# An antibody Fv against a fungal ABM domain

A helical methionine, its flexible side chain surrounded by antibody phenylalanines, marked the binding site on an ABM domain-containing protein from Phaeosphaeriaceae.

Target sequence: MAASATPQAAITTSVHVKVIVDPVNTAAFLAALKRAQTVVTALPESVSWELYHKPEAPGEFRYTENWNASLEWIMAAAAENEACQEYFATTEKMLIKPREMEVWTRMDGDGWVVLKE

Starting Fv: VH: DVQLQESGPSLVKPSQTLSLTCSVTGDSITRNYWSWIRKFPGNRLEYMGYVWSDGGTNYNPSLKSRISITRDTSKNQYYLDLNSVTTEDTATYYCANGAPDYWGQGTLVTVSA VL: DIVLTQSPATLSVTPGNSVSLSCRASQSVLFQLHWYQQKSHESPRLLIKAFFRRASGIPSRFSGSGSGTDFTLSINSVETEDFGMYFCQQESSDDSTFGGGTKLEIK

The two are predicted to dock like this:
């Protein structure tokens, strides 16, 4: 599928998540995360989604979700979404430390956003 | 089905070290993370810290100079040591699993001369 | 440190009526807010995980909701077994804290 330029969507909320799982559970963790990602990114309010890892630290992941929606809306949507519910319940047993979750606002002014094409 | 049980002295003198054991059945302490939490008279709860799968620890900053959480994986037990106790450390101490899904029954420890 | 403020401190209710218990966080805690019940002479029991997810075995009259810093535990049609203390907790790898609790008592 050719990537199309998304109409300019405001990003009002950026959610950053750090998860550390026992490395033995990496495949199962990624499978559960992929199912949640698929449902999340199908929502019109989802602007972008990225997953990062550290090759030298197996089991350690960070993902970012950029949304055109309020935090209240995002949390309500996740609470009603079966795939998100399944993700949280399934991966809870895999964690070796609590999830770290942060909310950020993108700085849109003064040229801080540069999207290269 | 995870069960946790605290054990240790019910009375400790000021300036001594409070030492407690949590015995775990139904799961291995090498999985997930394992916590100590205490409840003061007056119903205030304080999260004290945890140990996780590789033996690393995380402590409440207000306690970090006095607290040690360790484990013995061969016995499936983990431990709390709280140094230099005062009467303000009188509380019911709980061990707990994860964000805590399962709690021990709790053990009251009184610090008094 | 993230401070959790629970209100009211005491809530008197006639069985059969519904109540809402408030937990306000000094900073956003997203999904990392949990609710516990503690009855006299018992250990705390998990009611709601991740602000909304009812724990196994918890009756459907308990529900949780929230909006980043403002979280609510709702109990529809309170039963006599529901009286006791209720605590909220936020959880992070470095900085887990509890609210001061709400006592639910018979009116």
């Amino acid at each position: 599928m050719a990537a199309s330029a998304t109409p300019q969507a405001a990003i009002t909320t950026s959610v950053h998540v750090k998860v550390i799982v026992d490395p033995v559970n990496t495949a199962a963790f990624l499978a559960a995360l992929k199912r949640a990602q698929t449902v999340v990114t199908a929502l019109p309010e989802s602007v972008s989604w990225e997953l990062y890892h550290k090759p030298e630290a197996p089991g350690e992941f960070r993902y970012t979700e950029n949304w055109n929606a309020s935090l209240e809306w995002i949390m309500a949507a996740a609470a009603e979404n079966e795939a998100c519910q399944e993700y949280f319940a399934t991966t809870e047993k895999m964690l070796i430390k609590p999830r770290e979750m942060e909310v950020w606002t993108r700085m849109d002014g003064d040229g801080w956003v540069v999207l290269k094409e | 089905d995870v069960q946790l049980q605290e054990s240790g002295p019910s009375l400790v003198k000021p300036s001594q070290t409070l030492s407690l054991t949590c015995s775990v059945t139904g799961d291995s302490i090498t999985r997930n993370y394992w916590s100590w939490i205490r409840k003061f008279p007056g119903n205030r709860l304080e999260y004290m810290g945890y140990v996780w799968s590789d033996g690393g620890t995380n402590y409440n900053p207000s306690l970090k100079s006095r607290i040690s959480i360790t484990r013995d994986t061969s016995k499936n037990q983990y431990y709390l040591d709280l140094n230099s106790v005062t009467t303000e450390d009188t509380a019911t101490y709980y061990c707990a699993n994860g964000a805590p899904d399962y709690w021990g029954q709790g053990t009251l420890v009184t610090v008094s001369a | 440190d993230i401070v959790l403020t629970q209100s009211p401190a005491t809530l008197s209710v006639t069985p059969g009526n519904s109540v809402s218990l408030s937990c306000r966080a000094s900073q956003s805690v997203l999904f990392q807010l949990h609710w516990y019940q503690q009855k006299s002479h018992e250990s705390p029991r998990l009611l709601i995980k991740a602000f909304f997810r009812r724990a196994s075995g918890i009756p459907s009259r308990f529900s949780g909701s929230g909006s980043g810093t403002d979280f609510t535990l709702s109990i529809n049609s309170v039963e006599t077994e529901d009286f006791g203390m209720y605590f909220c907790q936020q959880e992070s790898s470095d900085d887990s804290t509890f609210g001061g609790g709400t006592k639910l008592e018979i009116k």

That residue was target Met75. The light chain covered the helical surface and a neighbouring strand, while the heavy chain met the target loop around Pro98. Binder residues are labelled heavy or light, and numbering is sequential along each chain. All structures and binding changes were computed, not measured.

## 1. Light F31D

Light Phe31 lay against target Met75, Ala78, Phe88 and Met101. With F31D, binding was expected to decrease relative to the reference, the best design so far, here the starting Fv. Aspartate retained only Met101, although light Arg53 gained contact with target Phe88. A short, charged group probably suited this nonpolar patch poorly.

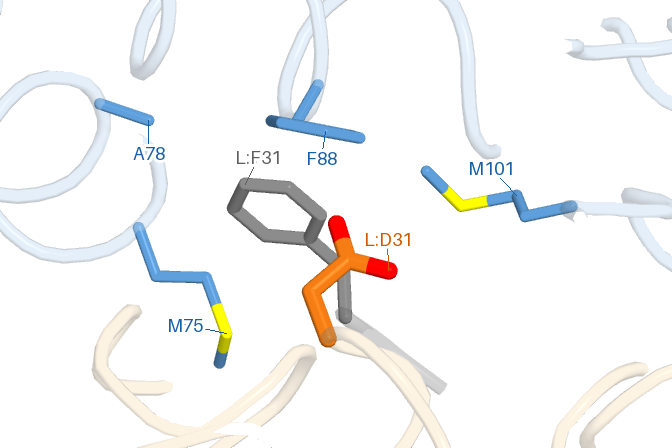
Light F31D, with the old side chain gray, the new one orange, and target Met75, Ala78, Phe88 and Met101 blue. Only one of the repeated predictions is pictured each time, with dashes for its possible hydrogen bonds; the description keeps to bonds found in a majority of the models.

## 2. Light F51V

Light Phe51 rested on target Met75 and Ala79. The F51V mutant and the reference were predicted to bind about equally. Valine only grazed Met75, while light Phe52 lost target Gln85 and light Phe71 lost Met75. A new backbone hydrogen bond between light Ser92 and target Met101 may have compensated.

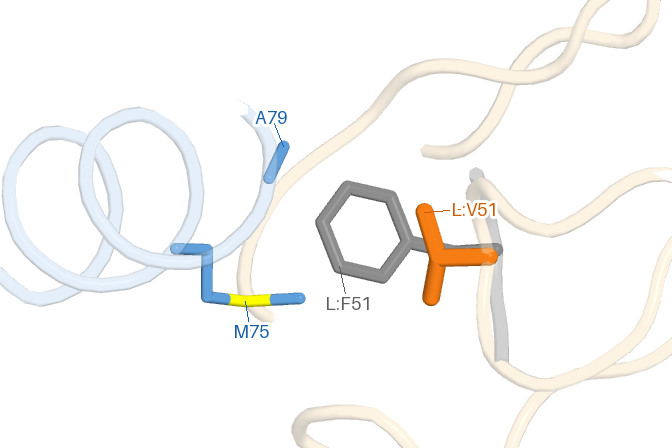
Light F51V beside target Met75 and Ala79.

## 3. Light F51L

Leucine replaced the same ring over target Met75 and Ala79. The substitution decreased predicted affinity. Leucine held Met75, but light Phe71 lost it, and light Gln32 lost both target Met101 and its hydrogen bond to the target Arg99 backbone. The cost may have come from disturbing these neighbours.

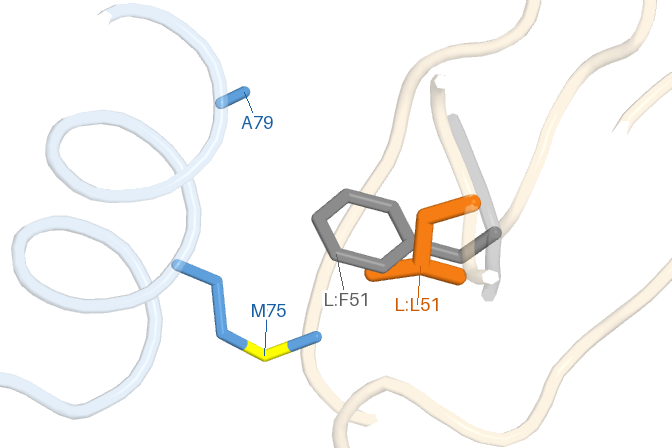
Light F51L with target Met75 and Ala79.

## 4. Light R53P

Light Arg53 leaned on target Ala89. In the model, R53P appeared to leave the Fv worse at binding. Proline only brushed target Gln85 and Ala89. Light Phe51 gained target Ala78, but light Lys49, light Phe52 and heavy Trp52 all lost packing. Removing the long side chain, or constraining the backbone, could have been responsible.

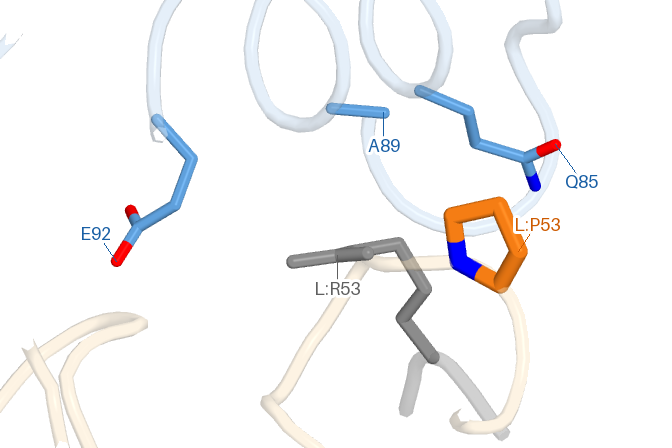
Light R53P near target Gln85, Ala89 and Glu92.

## 5. Light L30F

Light Leu30 bridged target Leu71 and the strand residues Met101, Glu102 and Val103. With L30F, binding was expected to stay about level with the reference. The ring gave up Glu102 and reached target Val15, Ile74 and Met75. Wider hydrophobic contact apparently brought no net benefit.

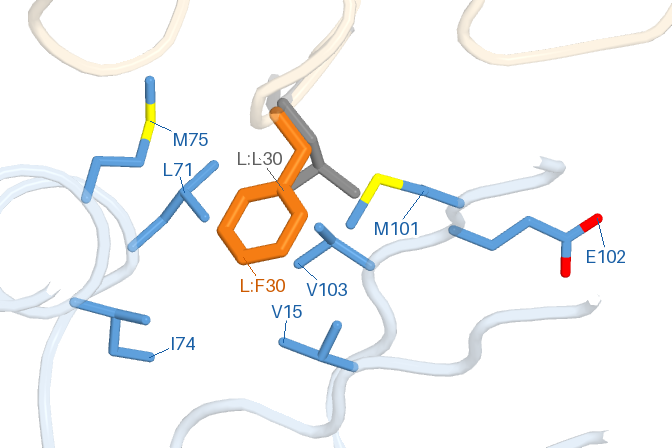
Light L30F among target Val15, Leu71, Ile74, Met75, Met101 and Val103.

## 6. Heavy Y33V

Heavy Tyr33 lay along target Ile96, Lys97 and Pro98. Against the reference, the Y33V mutant was predicted to bind more weakly. Valine scarcely reached this loop, probably lacking the ring's breadth. Heavy Tyr50 and light Gln32 also lost packing, while target Glu92 gained a salt bridge with light Arg53 but faced the like charge of heavy Asp101.

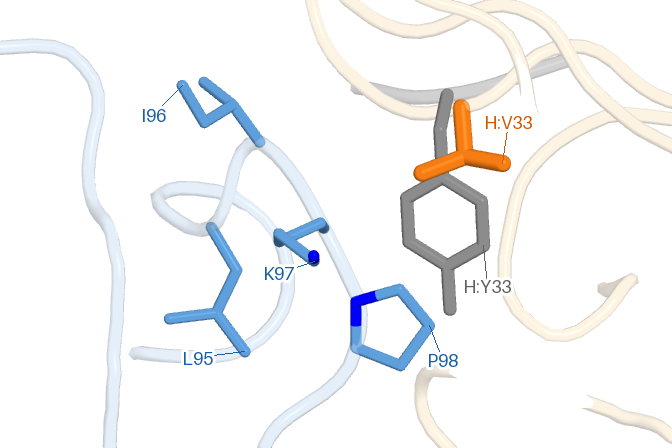
Heavy Y33V beside target Leu95, Ile96, Lys97 and Pro98.

## 7. Heavy W52Q

Heavy Trp52 contacted target Ile96 and Lys97. W52Q increased predicted affinity, and this mutant became the reference. Glutamine kept only Lys97. A smaller, polar side chain may have been easier to accommodate beside lysine, but the contacts alone did not explain the gain.

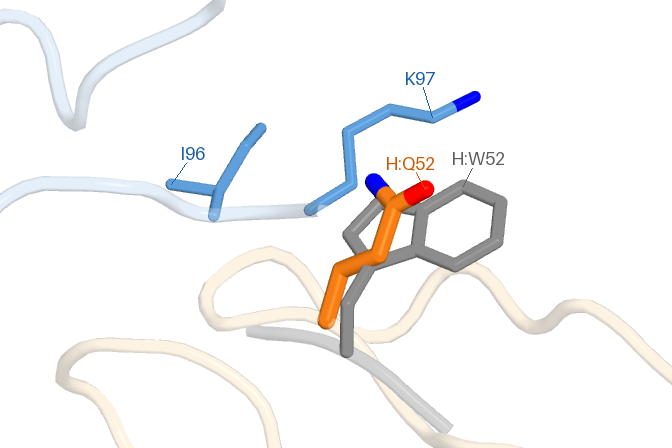
Heavy W52Q with target Ile96 and Lys97.

## 8. Light F51A

This substitution cut light Phe51, which had covered target Met75 and Ala79, back to a methyl group. In the model, it left the Fv far worse at binding. Alanine made no lasting contact, and light Phe31, Phe52 and Ser67 lost target Ala78, Gln85 and Glu72, respectively. Some bulk seemed necessary here, although the contrast between valine and leucine suggested that shape also mattered.

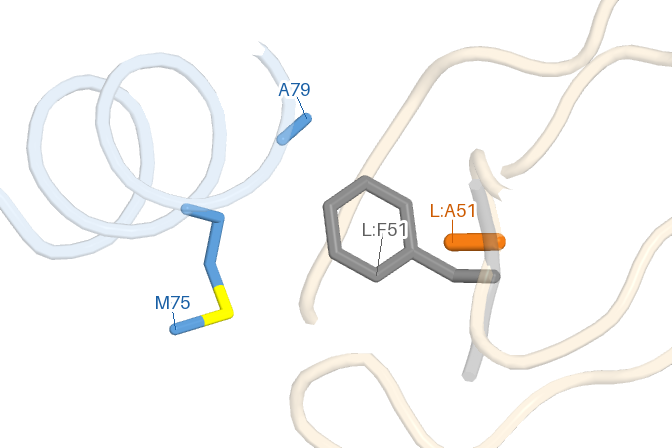
Light F51A near target Met75 and Ala79.

## 9. Heavy Y33N

In the current reference, heavy Tyr33 touched target Leu95 as well as Ile96, Lys97 and Pro98. With Y33N, binding was expected to decrease. Asparagine merely skimmed the loop, and heavy Ser53 lost target Ile96. A small amide was probably a poor replacement for an aromatic face.

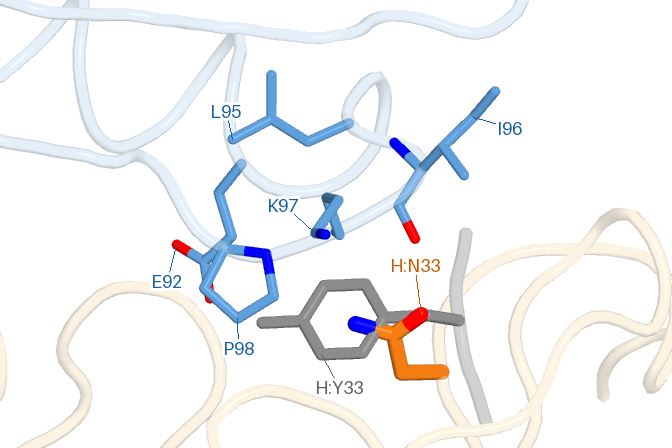
Heavy Y33N with target Glu92 and Leu95 through Pro98.

## 10. Heavy Y33I

Isoleucine took the place of heavy Tyr33 along target Leu95 through Pro98. The mutant was predicted to bind more weakly than the reference. Isoleucine retained Lys97 and Pro98, while light Glu91 lost its contact with that proline. Hydrophobicity alone seemed insufficient.

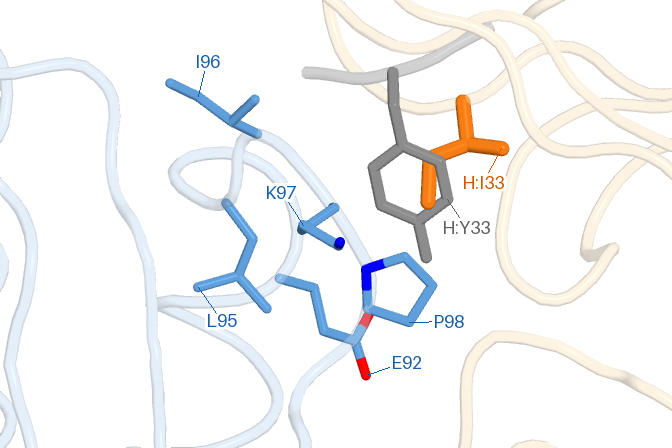
Heavy Y33I beside target Glu92 and Leu95 through Pro98.

## 11. Light R53G

R53G removed the side chain with which light Arg53 met target Ala89. The substitution lowered computed affinity. Glycine made no persistent contact, and nothing was lost elsewhere. Together with the proline result, this suggested that the arginine side chain itself contributed.

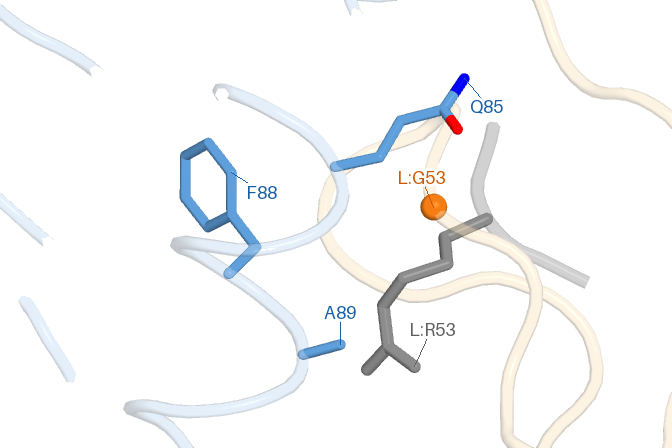
Light R53G near target Gln85, Phe88 and Ala89.

## 12. Light S28R

Light Ser28 made only glancing contact with target Leu71 and Val103. In the model, S28R left binding essentially no better or worse. Arginine settled against Val103, but this peripheral contact may have been too modest to repay the ordering of a long side chain.

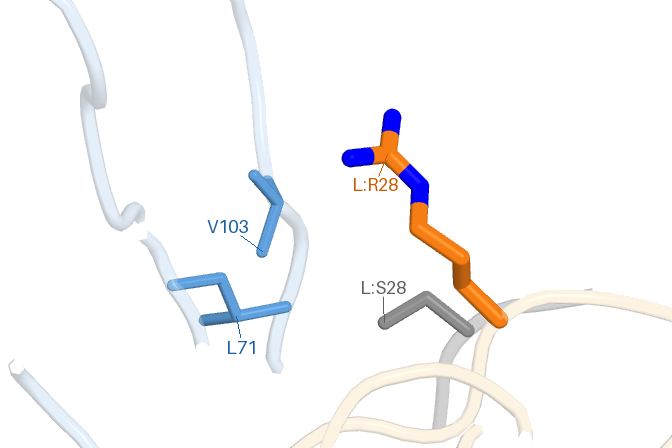
Light S28R with target Leu71 and Val103.

## 13. Light L30K

Lysine replaced light Leu30 against target Leu71, Met101, Glu102 and Val103. Binding was expected to fall sharply relative to the reference. Only Val103 remained in contact, and light Phe31 lost target Ala78. Despite the nearby glutamate, this largely nonpolar surface probably offered little compensation for stripping water from a charge.

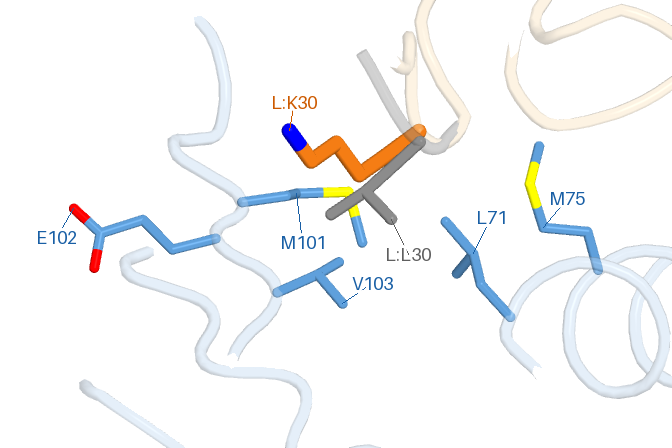
Light L30K among target Leu71, Met75, Met101, Glu102 and Val103.

## 14. Heavy Y33M

Heavy Tyr33, spanning target Leu95 through Pro98, was changed to methionine. Compared with the reference, the mutant was predicted to bind less tightly. Methionine engaged only Pro98, suggesting that a flexible chain could not cover the loop as a flat ring did.

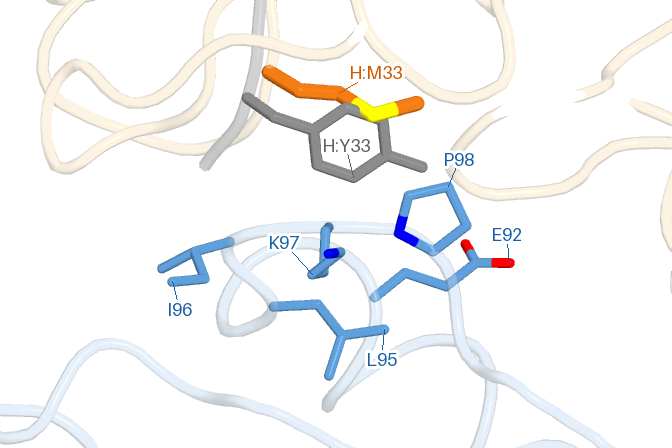
Heavy Y33M near target Glu92 and Leu95 through Pro98.

## 15. Heavy Y33W

Tryptophan replaced heavy Tyr33 against the same target stretch, Leu95 through Pro98. Y33W raised predicted affinity and joined heavy W52Q in the reference. The indole contacted Leu95, Lys97 and Pro98 but no longer Ile96. Since every nonaromatic replacement had fared worse, a broad, rigid face probably mattered more than touching every loop residue.

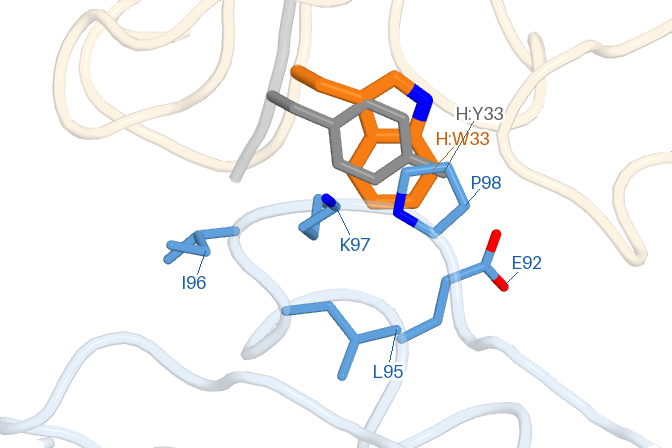
Heavy Y33W with target Glu92 and Leu95 through Pro98.

## 16. Light L30V

L30V shortened light Leu30 where it met target Leu71, Met101, Glu102 and Val103. In the model, the Fv appeared better at binding, and the substitution was carried forward. Valine preserved all these contacts, and heavy Gln52 picked up target Ile96. A compact hydrophobic group may have let the Fv seat more comfortably.

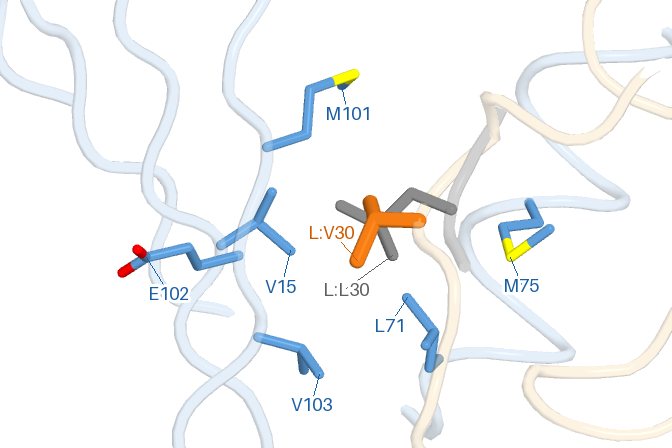
Light L30V among target Leu71, Met101, Glu102 and Val103.

## 17. Light A50F

Light Ala50 had no consistent contact with the target. With A50F, binding was expected to remain about level with the reference. The ring reached target Phe88, and light Gln32 gained packing and a backbone hydrogen bond at target Arg99. The contacts did not explain why these additions brought no advantage.

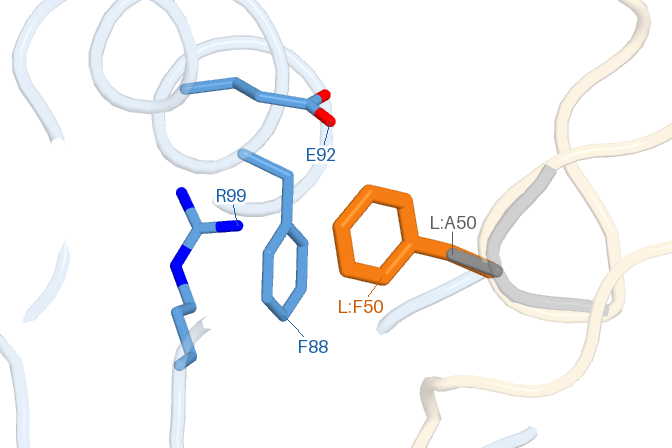
Light A50F near target Phe88, Glu92 and Arg99.

## 18. Light F52I

Light Phe52 sat against target Ala79 and Gln85. The F52I mutant and the reference were predicted to bind much alike. Isoleucine kept Ala79 and released Gln85, suggesting that the latter contact contributed little.

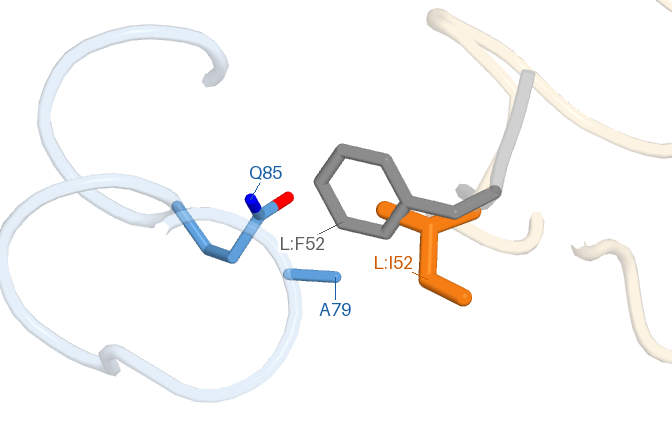
Light F52I beside target Ala79 and Gln85.

## The resulting design and the target's preferences

The best design combined heavy Y33W/W52Q with light L30V. Its interface was modelled with confidence, and it was predicted to bind far better than the starting Fv.

Final Fv: VH: DVQLQESGPSLVKPSQTLSLTCSVTGDSITRNWWSWIRKFPGNRLEYMGYVQSDGGTNYNPSLKSRISITRDTSKNQYYLDLNSVTTEDTATYYCANGAPDYWGQGTLVTVSA VL: DIVLTQSPATLSVTPGNSVSLSCRASQSVVFQLHWYQQKSHESPRLLIKAFFRRASGIPSRFSGSGSGTDFTLSINSVETEDFGMYFCQQESSDDSTFGGGTKLEIK

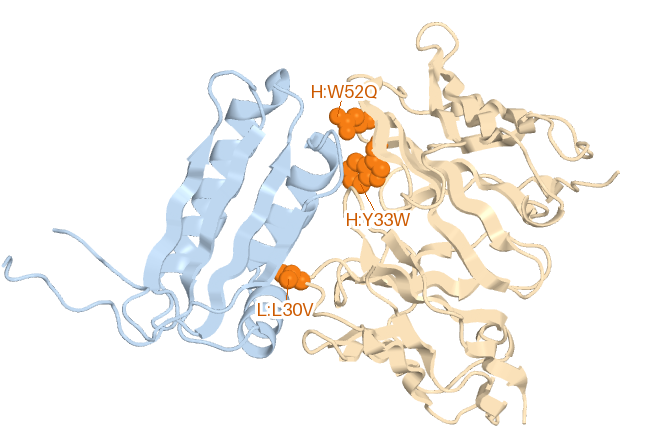
The whole final complex, with the target pale blue, the binder pale orange and side chains differing from the start as orange spheres.

Along the target's Leu95 to Pro98 loop, the predictions favored a broad aromatic residue at heavy 33, tryptophan above tyrosine, with glutamine preferred to tryptophan at heavy 52. On the nonpolar surface around target Leu71, Met75 and Met101, they favored compact valine at light 30, phenylalanine at light 31, and phenylalanine or valine at light 51. They also favored keeping light Arg53, which in the final model touched target Ala89 and, like light Lys49, formed a salt bridge with target Glu92.

Extra bulk at light 28 or 50 offered no clear predicted gain, and light 52 tolerated isoleucine. The predictions argued against lysine at light 30, aspartate at light 31, alanine or leucine at light 51, glycine or proline at light 53, and loss of the ring at heavy 33.